The site on this bacterial ankyrin repeat domain-containing protein poses a mixed chemical problem. Its helices expose leucine, methionine and tryptophan alongside several acidic side chains, so a binder must cover greasy surface without stranding nearby carboxylates away from water. The binder here is a nanobody (VHH). All structures and binding effects come from modelling, and none is an experimental result.

Target sequence: MADDRDGTPPGGLNPNALTPADAARLLSKAGGKTVLADLIEADLADGAPTNADGTINLVHYAAWLVQGMARGD

Starting nanobody: EVQLVESGGGLVKPGGSLRLSCAASGFPFSLSSLAWFRQAPGKEREFVSKITRRGNTHYADSVKGRFTISRDNAKNSLYLQMNSLRAEDTAVYYCARILKIPFGTDIIWGQGTLVTVSS

The predicted pose of the binder on its target:
Amino acid sequence: MADDRDGTPPGGLNPNALTPADAARLLSKAGGKTVLADLIEADLADGAPTNADGTINLVHYAAWLVQGMARGD
Amino acid sequence: EVQLVESGGGLVKPGGSLRLSCAASGFPFSLSSLAWFRQAPGKEREFVSKITRRGNTHYADSVKGRFTISRDNAKNSLYLQMNSLRAEDTAVYYCARILKIPFGTDIIWGQGTLVTVSS
């Protein structure tokens, strides 16, 4: 049984202020495909939204992804 | 059928240069984000560089200033110019297509080309 889909402990994560590594883990679980932290960091350099401290708001990042899909990115 | 075929790998001495190419077909290349990754023996595949459809580029810190990604939409080709090569750059280099999907990205991989940097 794949442990990466069911094995991530809950506690301690703030979806309003995620590191790229934590965002990658949460998005991988949500979408069922591996999401790489390095690609999230590339997206931040491409203008994906961040909090002032460089952390990621999950909802804002997901909205940015959807906008990119609509533009054909 | 999506195809990404890398070429240009080989043996090169430290300090040398090499240019990798990736011939792409089966998808709208000019509308796609593209990337290079690499995998050294016994290590996980790691990000090297990305270029967006509009030409914006991004590099891993370990290669900034030494590697340059570029694309030629007329030839459906992606390139990686590698200068000032070091032994730690030895790896199989992969061309990749990067797609935005709900909750993340999807990656379509090429077959890889071996780069060996050795005295």
């Amino acid at each position: 049984m794949a442990d990466d889909r069911d094995g991530t402990p809950p506690g301690g994560l703030n979806p309003n202020a995620l590191t790229p590594a934590d965002a990658a883990r949460l998005l991988s679980k949500a979408g069922g495909k591996t999401v790489l932290a390095d690609l999230i960091e590339a997206d931040l350099a491409d203008g994906a939204p961040t909090n002032a401290d460089g952390t990621i708001n999950l909802v804002h990042y997901a909205a940015w992804l959807v906008q990119g899909m609509a533009r054909g990115d | 059928e999506v195809q990404l075929v890398e070429s240009g790998g080989g043996l090169v001495k430290p300090g040398g240069s090499l240019r990798l190419s990736c011939a792409a077909s089966g998808f709208p290349f000019s509308l796609s984000s593209l990337a290079w990754f690499r995998q050294a023996p016994g290590k996980e595949r790691e990000f090297v560089s990305k270029i967006t459809r509009r030409g914006n580029t991004h590099y891993a810190d370990s290669v900034k200033g030494r590697f340059t990604i570029s694309r030629d939409n007329a030839k459906n080709s992606l390139y990686l110019q590698m200068n000032s090569l070091r032994a730690e750059d030895t790896a199989v280099y992969y061309c990749a297509r990067i797609l935005k999907i709900p909750f993340g990205t999807d990656i379509i991989w090429g077959q890889g080309t071996l780069v060996t940097v050795s005295s």

Numbering is sequential along each chain and follows no antibody scheme. All edits are in the nanobody, and each mutant is compared with the parent sequence, the best design up to that point.

## Mutant 1: I101V/D106Y

In CDR3, Ile101 grazes target Lys33, Leu65 and Met69, while Asp106 forms a salt bridge with that lysine. With I101V/D106Y, predicted binding is weaker. The mutant cannot be placed reliably; losing the charge pair is a plausible cause, though the edits are not separated.

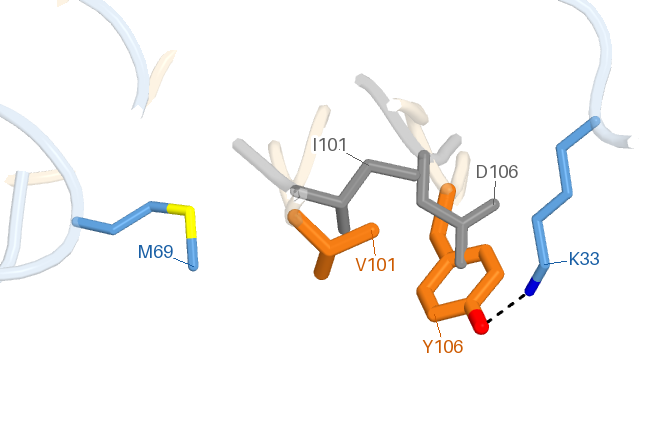
D106Y and I101V, with old side chains in gray, new ones in orange, and target Lys33 and Met69 in blue. Throughout, dashed lines are the polar contacts of just the one model drawn; only those that persist from model to model count as bonds in the text.

## Mutant 2: N56Y/K100P

N56Y replaces a CDR2 residue that brushes target Asp46, and K100P a CDR3 lysine lying against target Trp64, Leu65, Gly68 and Asp73. The mutant is inferior by the score. Its geometry is uncertain, but proline may both sacrifice those contacts and distort the loop.

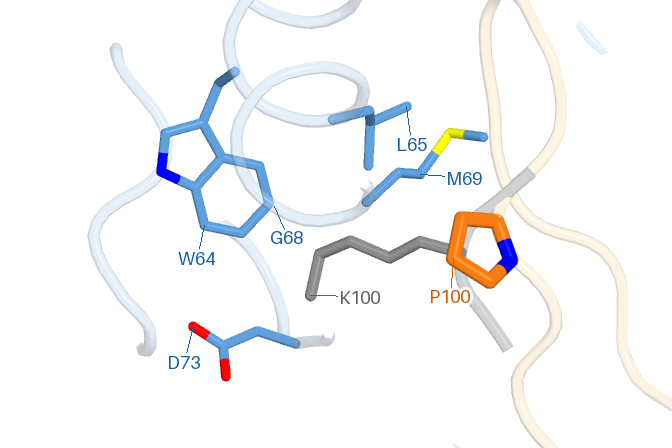
K100P beside target Trp64, Leu65, Gly68, Met69 and Asp73.

## Mutant 3: R53Y/K100L

R53Y/K100L changes the same lysine and CDR2 Arg53, which pairs with target Asp73 and hydrogen-bonds to the backbone of target Arg71. By the model, this mutant is less likely to bind. No dependable structure results, although removing two positive charges near an acidic surface could explain the decline.

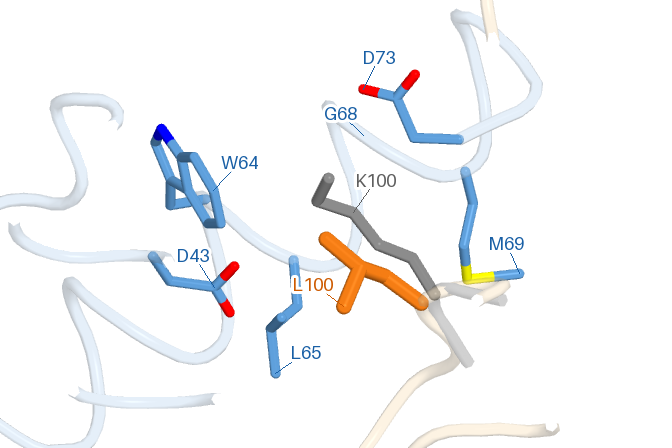
K100L with target Asp43, Trp64, Leu65 and Asp73.

## Mutant 4: H58R

CDR2 His58 rests on target Ala42. The H58R mutant is expected to be a weaker binder. Without a trustworthy pose the cause is unclear, but extra positive charge evidently does not suit every position.

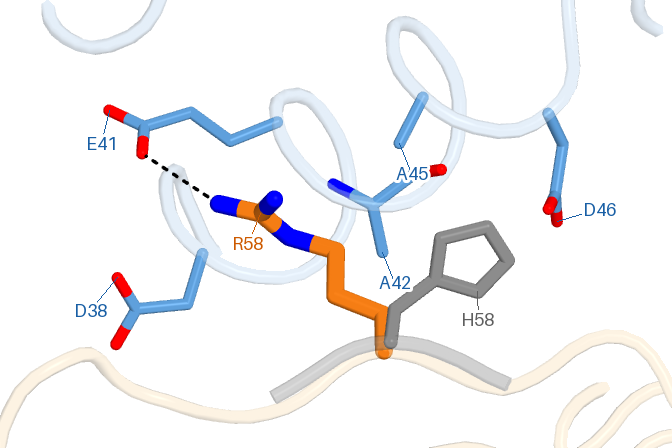
H58R near target Asp38, Glu41, Ala42 and Asp46.

## Mutant 5: T52S/R53H

T52S/R53H alters CDR2 Thr52, which lies against target Asp46, and Arg53, the partner of target Arg71 and Asp73. Predicted binding is much stronger, and both edits are carried forward. Ser52 hydrogen-bonds to Asp46, and His53 contacts Asp73 without arginine's polar bonds. Elsewhere in the binder, Arg54 gains a salt bridge to Asp46, Ser33 a hydrogen bond to Asp73, and Lys50 contact with target Ala42. Smaller side chains may let the loop settle closer, though neither edit can be credited alone.

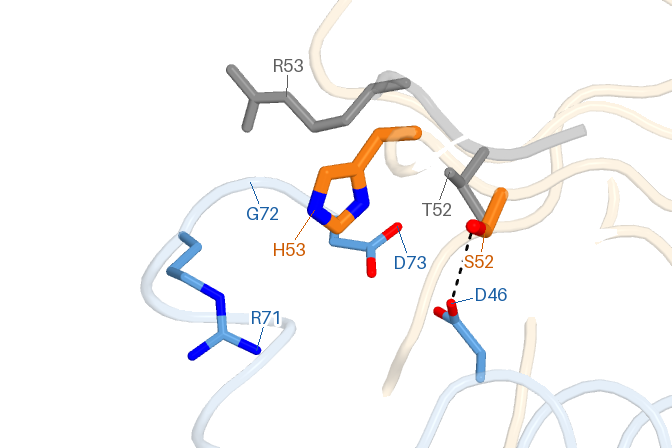
R53H and T52S with target Asp46, Arg71 and Asp73.

## Mutant 6: H58V/P102M

Binder His58 now touches target Glu41 and Ala42, and CDR3 Pro102 sits on target Met69. H58V/P102M is far inferior by the score. Val58 meets target Ala42 and Ala45, while Met102 only skims target Leu65 and Met69. The Ser52 hydrogen bond disappears, as do contacts from Lys50 to target Ala42 and Phe103 to target Leu27, suggesting that both loops shift.

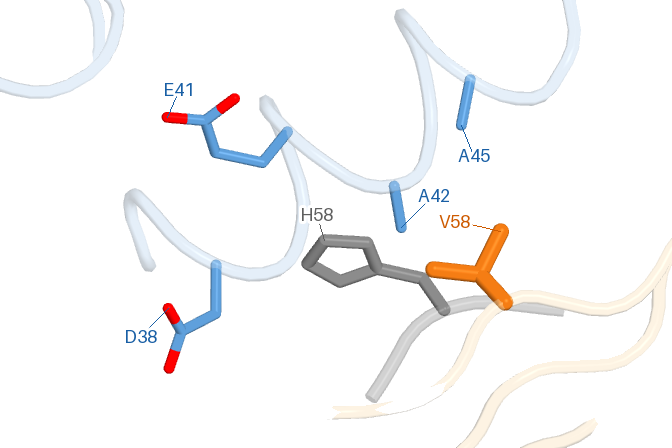
H58V beside target Glu41, Ala42 and Ala45.

## Mutant 7: H58I/K100I

H58I/K100I replaces that histidine and Lys100, which now adds a salt bridge and a backbone hydrogen bond with target Asp73 to its earlier contacts. The model rates this mutant much less likely to bind and cannot position it confidently. Isoleucine cannot supply lysine's charge, a likely contributor.

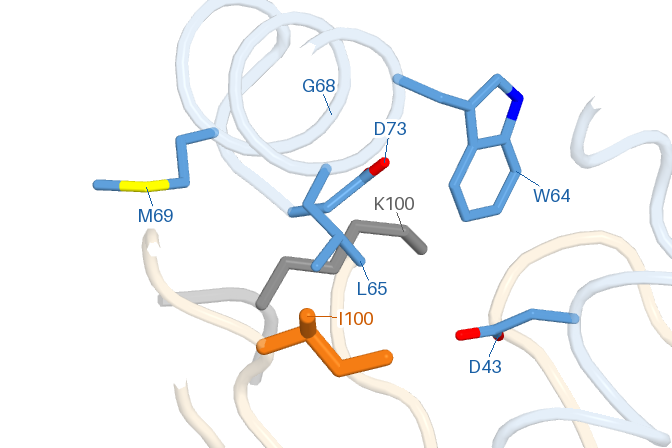
K100I among target Trp64, Leu65, Gly68 and Asp73.

## Mutant 8: T105N

CDR3 Thr105 makes only glancing contact with target Lys33, Thr34, Val35 and Leu39. The T105N mutant is expected to be a stronger binder and becomes the parent sequence. Asn105 packs against Leu39, and binder Arg54 gains packing on target Asp46. Asparagine's longer reach may help close a gap.

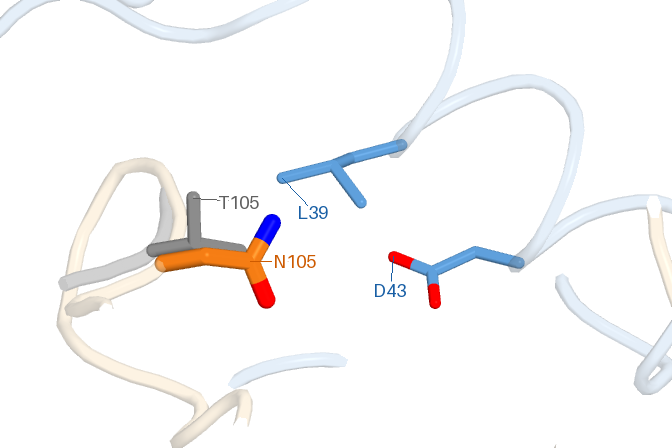
T105N with target Leu39 and Asp43.

## Mutant 9: S32K/S33K

In CDR1, Ser32 grazes target Asp73 and Ser33 hydrogen-bonds to it. S32K/S33K makes predicted binding much weaker. No reliable complex emerges; despite their complementary charge, the lysines may be too long for this space.

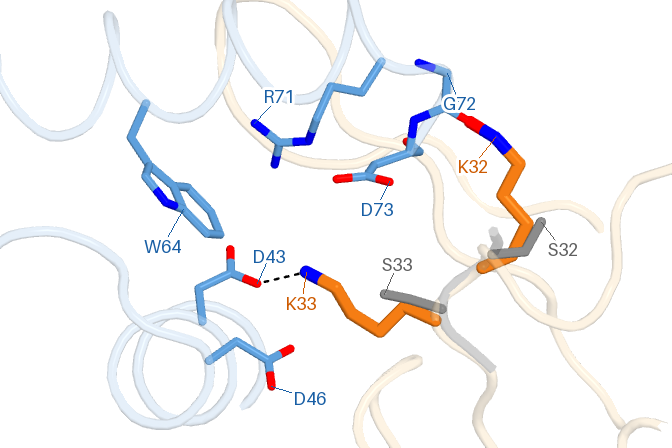
S33K and S32K near target Asp43, Asp46 and Asp73.

## Mutant 10: H53N/N105H

H53N/N105H edits His53, which lies on target Asp73, and Asn105, which lies on target Leu39. This mutant is superior by the score, and both edits are kept. Asn53 scarcely reaches Asp73, whereas His105 retains Leu39 and hydrogen-bonds to target Asp43. Binder Lys100 also picks up target Met69. The new hydrogen bond is a plausible source of the gain, but N105H is not tested alone.

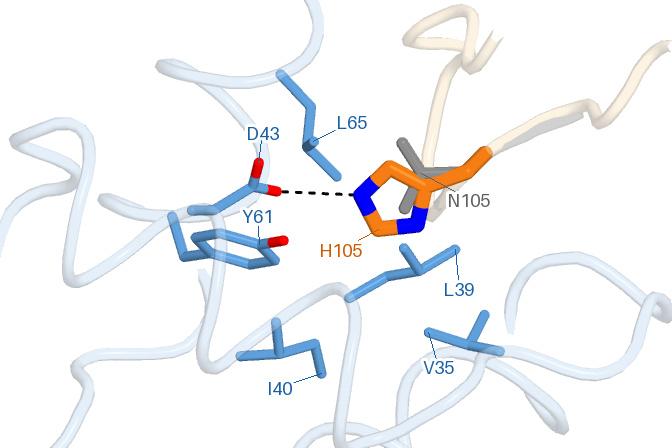
N105H with target Val35, Leu39, Asp43 and Tyr61.

## Mutant 11: K50N/H58T

CDR2 Lys50 touches target Ala42 and pairs with target Asp43, while His58 covers target Glu41 and Ala42. K50N/H58T leaves predicted binding about the same and is not adopted. Both new residues contact Ala42, but the salt bridge is gone, along with the backbone bond from Lys100 to target Asp73. These interactions appear dispensable here.

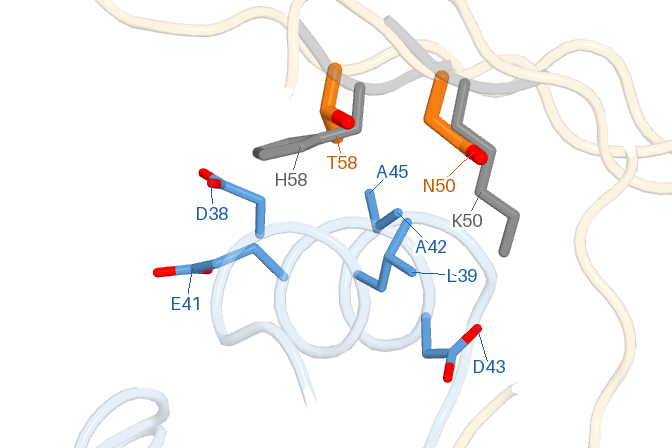
H58T and K50N beside target Glu41, Ala42 and Asp43.

## Mutant 12: H105Y

H105Y enlarges the ring that contacts target Leu39 and Asp43. The mutant is comparable by the score, so His105 stays. Tyr105 keeps both partners, reaches target Val35 and Leu65, and hydrogen-bonds to target Tyr61 as well as Asp43. Binder Pro102 and Phi103 also gain contacts. Why this richer interface brings no advantage is unexplained.

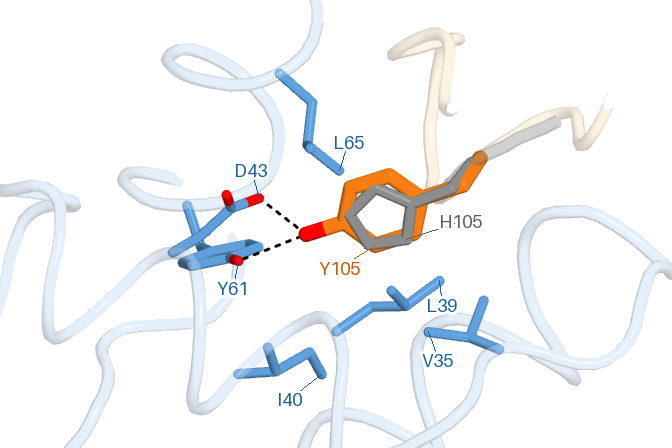
H105Y among target Val35, Leu39, Asp43, Tyr61 and Leu65.

## Mutant 13: N53R/F103I

Asn53 brushes target Asp73, and CDR3 Phe103 covers target Leu27, Ala30 and Gly31. By the model, N53R/F103I is about as likely to bind as the parent sequence, which is retained. Ile103 loses Ala30, but Arg53 packs against Asp73, Arg54 bonds to the backbone of target Asp46, and Pro102 reaches target Val66. Gains and losses may cancel.

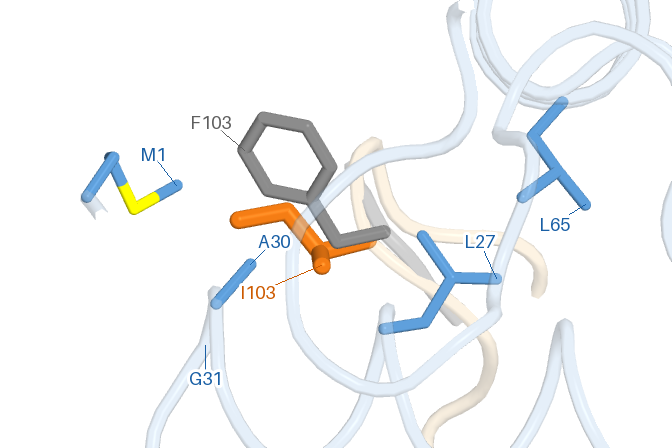
F103I with target Leu27, Ala30 and Gly31.

## Mutant 14: H58K

H58K replaces the histidine over target Glu41 and Ala42. Predicted binding is essentially unchanged, and the edit is not kept. Lys58 preserves both contacts and adds a salt bridge to Glu41, whose benefit may be offset by the cost of desolvating and ordering the lysine.

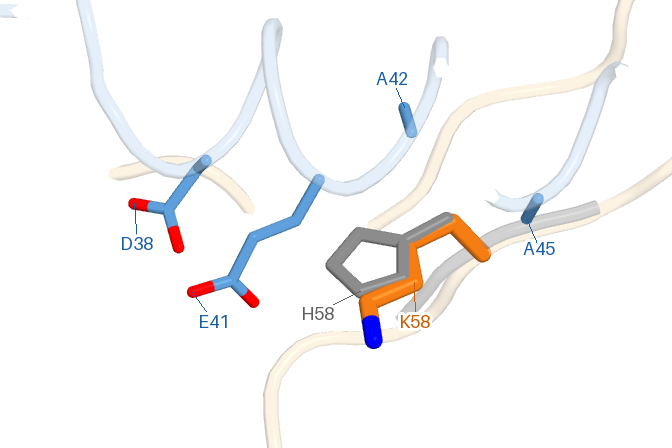
H58K beside target Asp38, Glu41, Ala42 and Ala45.

## Mutant 15: S33K/H58K

S33K/H58K repeats that edit and changes Ser33, by now only lightly touching target Asp73. A weaker binder is expected. Lys58 again pairs with target Glu41, and Lys33 with target Asp46. Binder Arg54 gains a bond to the Asp46 backbone and moves clear of target Arg71, but Asn56 loses its packing on Asp46. Since H58K alone is neutral, S33K is the probable cause, perhaps through crowding around this aspartate.

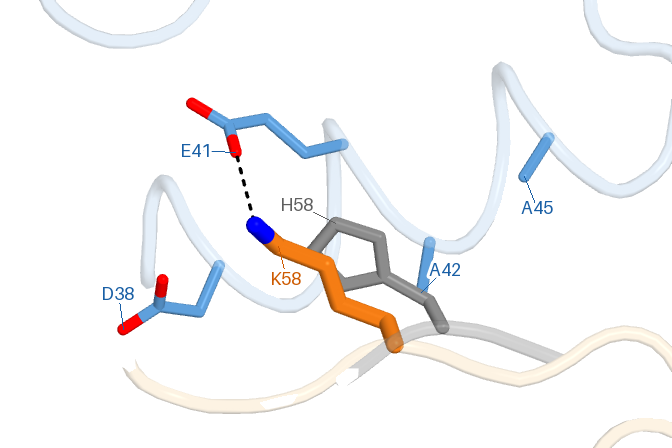
H58K with target Glu41 and Ala42.

## Mutant 16: F103I/H105R

F103I/H105R replaces Phe103, on target Leu27, Ala30 and Gly31, and His105, on target Leu39 and Asp43. The mutant is far inferior by the score. Arg105 forms a salt bridge with Asp43 but leaves Leu39, and Ile103 loses Leu27. Binder Lys100 loses target Met69, although Asp106 gains packing on target Lys33. Because F103I is tolerated alongside N53R, suspicion falls on H105R, whose charge may not compensate for lost nonpolar contact.

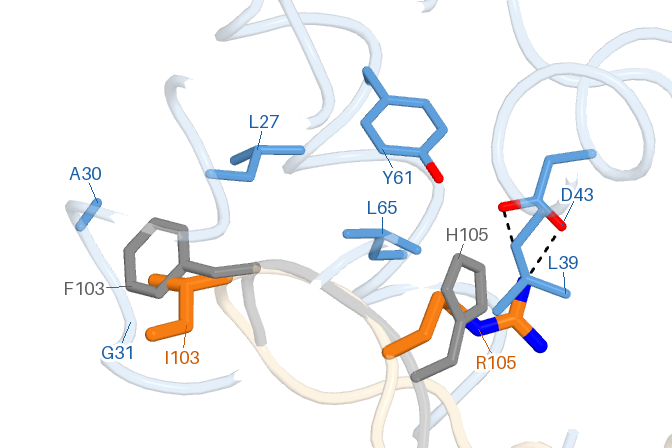
H105R and F103I with target Leu27, Ala30, Leu39 and Asp43.

## The resulting design

The best design overall is mutant 10, which carries T52S/R53N/T105H relative to the start. Its predicted binding is much stronger than that of the starting nanobody, and its interface is modelled with confidence.

Final sequence: EVQLVESGGGLVKPGGSLRLSCAASGFPFSLSSLAWFRQAPGKEREFVSKISNRGNTHYADSVKGRFTISRDNAKNSLYLQMNSLRAEDTAVYYCARILKIPFGHDIIWGQGTLVTVSS

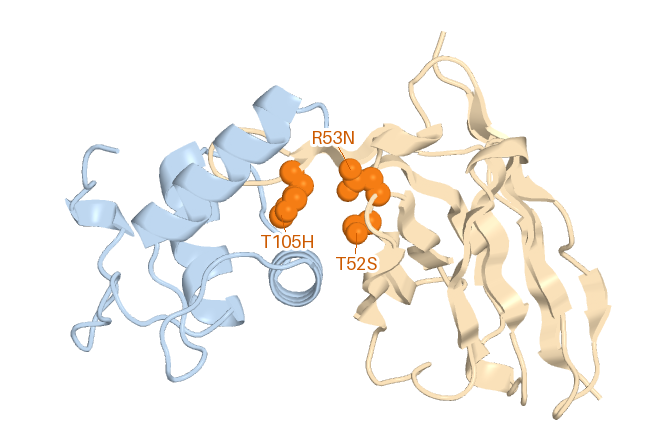
The whole final complex, with the target pale blue, the binder pale orange, and side chains that differ from the start as orange spheres.

The predictions favor a binder that combines nonpolar cover with well-fitted polar partners for the acids. Framework Phe37 and Phe47, with CDR3 Ile98, cover the target's Leu36 and Leu39 patch, while Pro102 and Phe103 meet target Met69 and Leu27. A small serine at binder position 52 joins Arg54 and Asn56 around target Asp46, and Asp106 pairs with target Lys33. Position 100 appears to need lysine, with its long chain against the target helix and its charge at Asp73. Position 105 does best with histidine or tyrosine, rings that both touch target Leu39 and hydrogen-bond to Asp43.

Binder positions 50 and 53 seem more permissive, and 58 accepts some polar replacements. The predictions argue against lysine at 33 and, on the evidence of paired edits, against arginine at 105, branched hydrophobic residues at 58, and replacing Lys100. An added salt bridge is not enough if it disturbs the packing around it.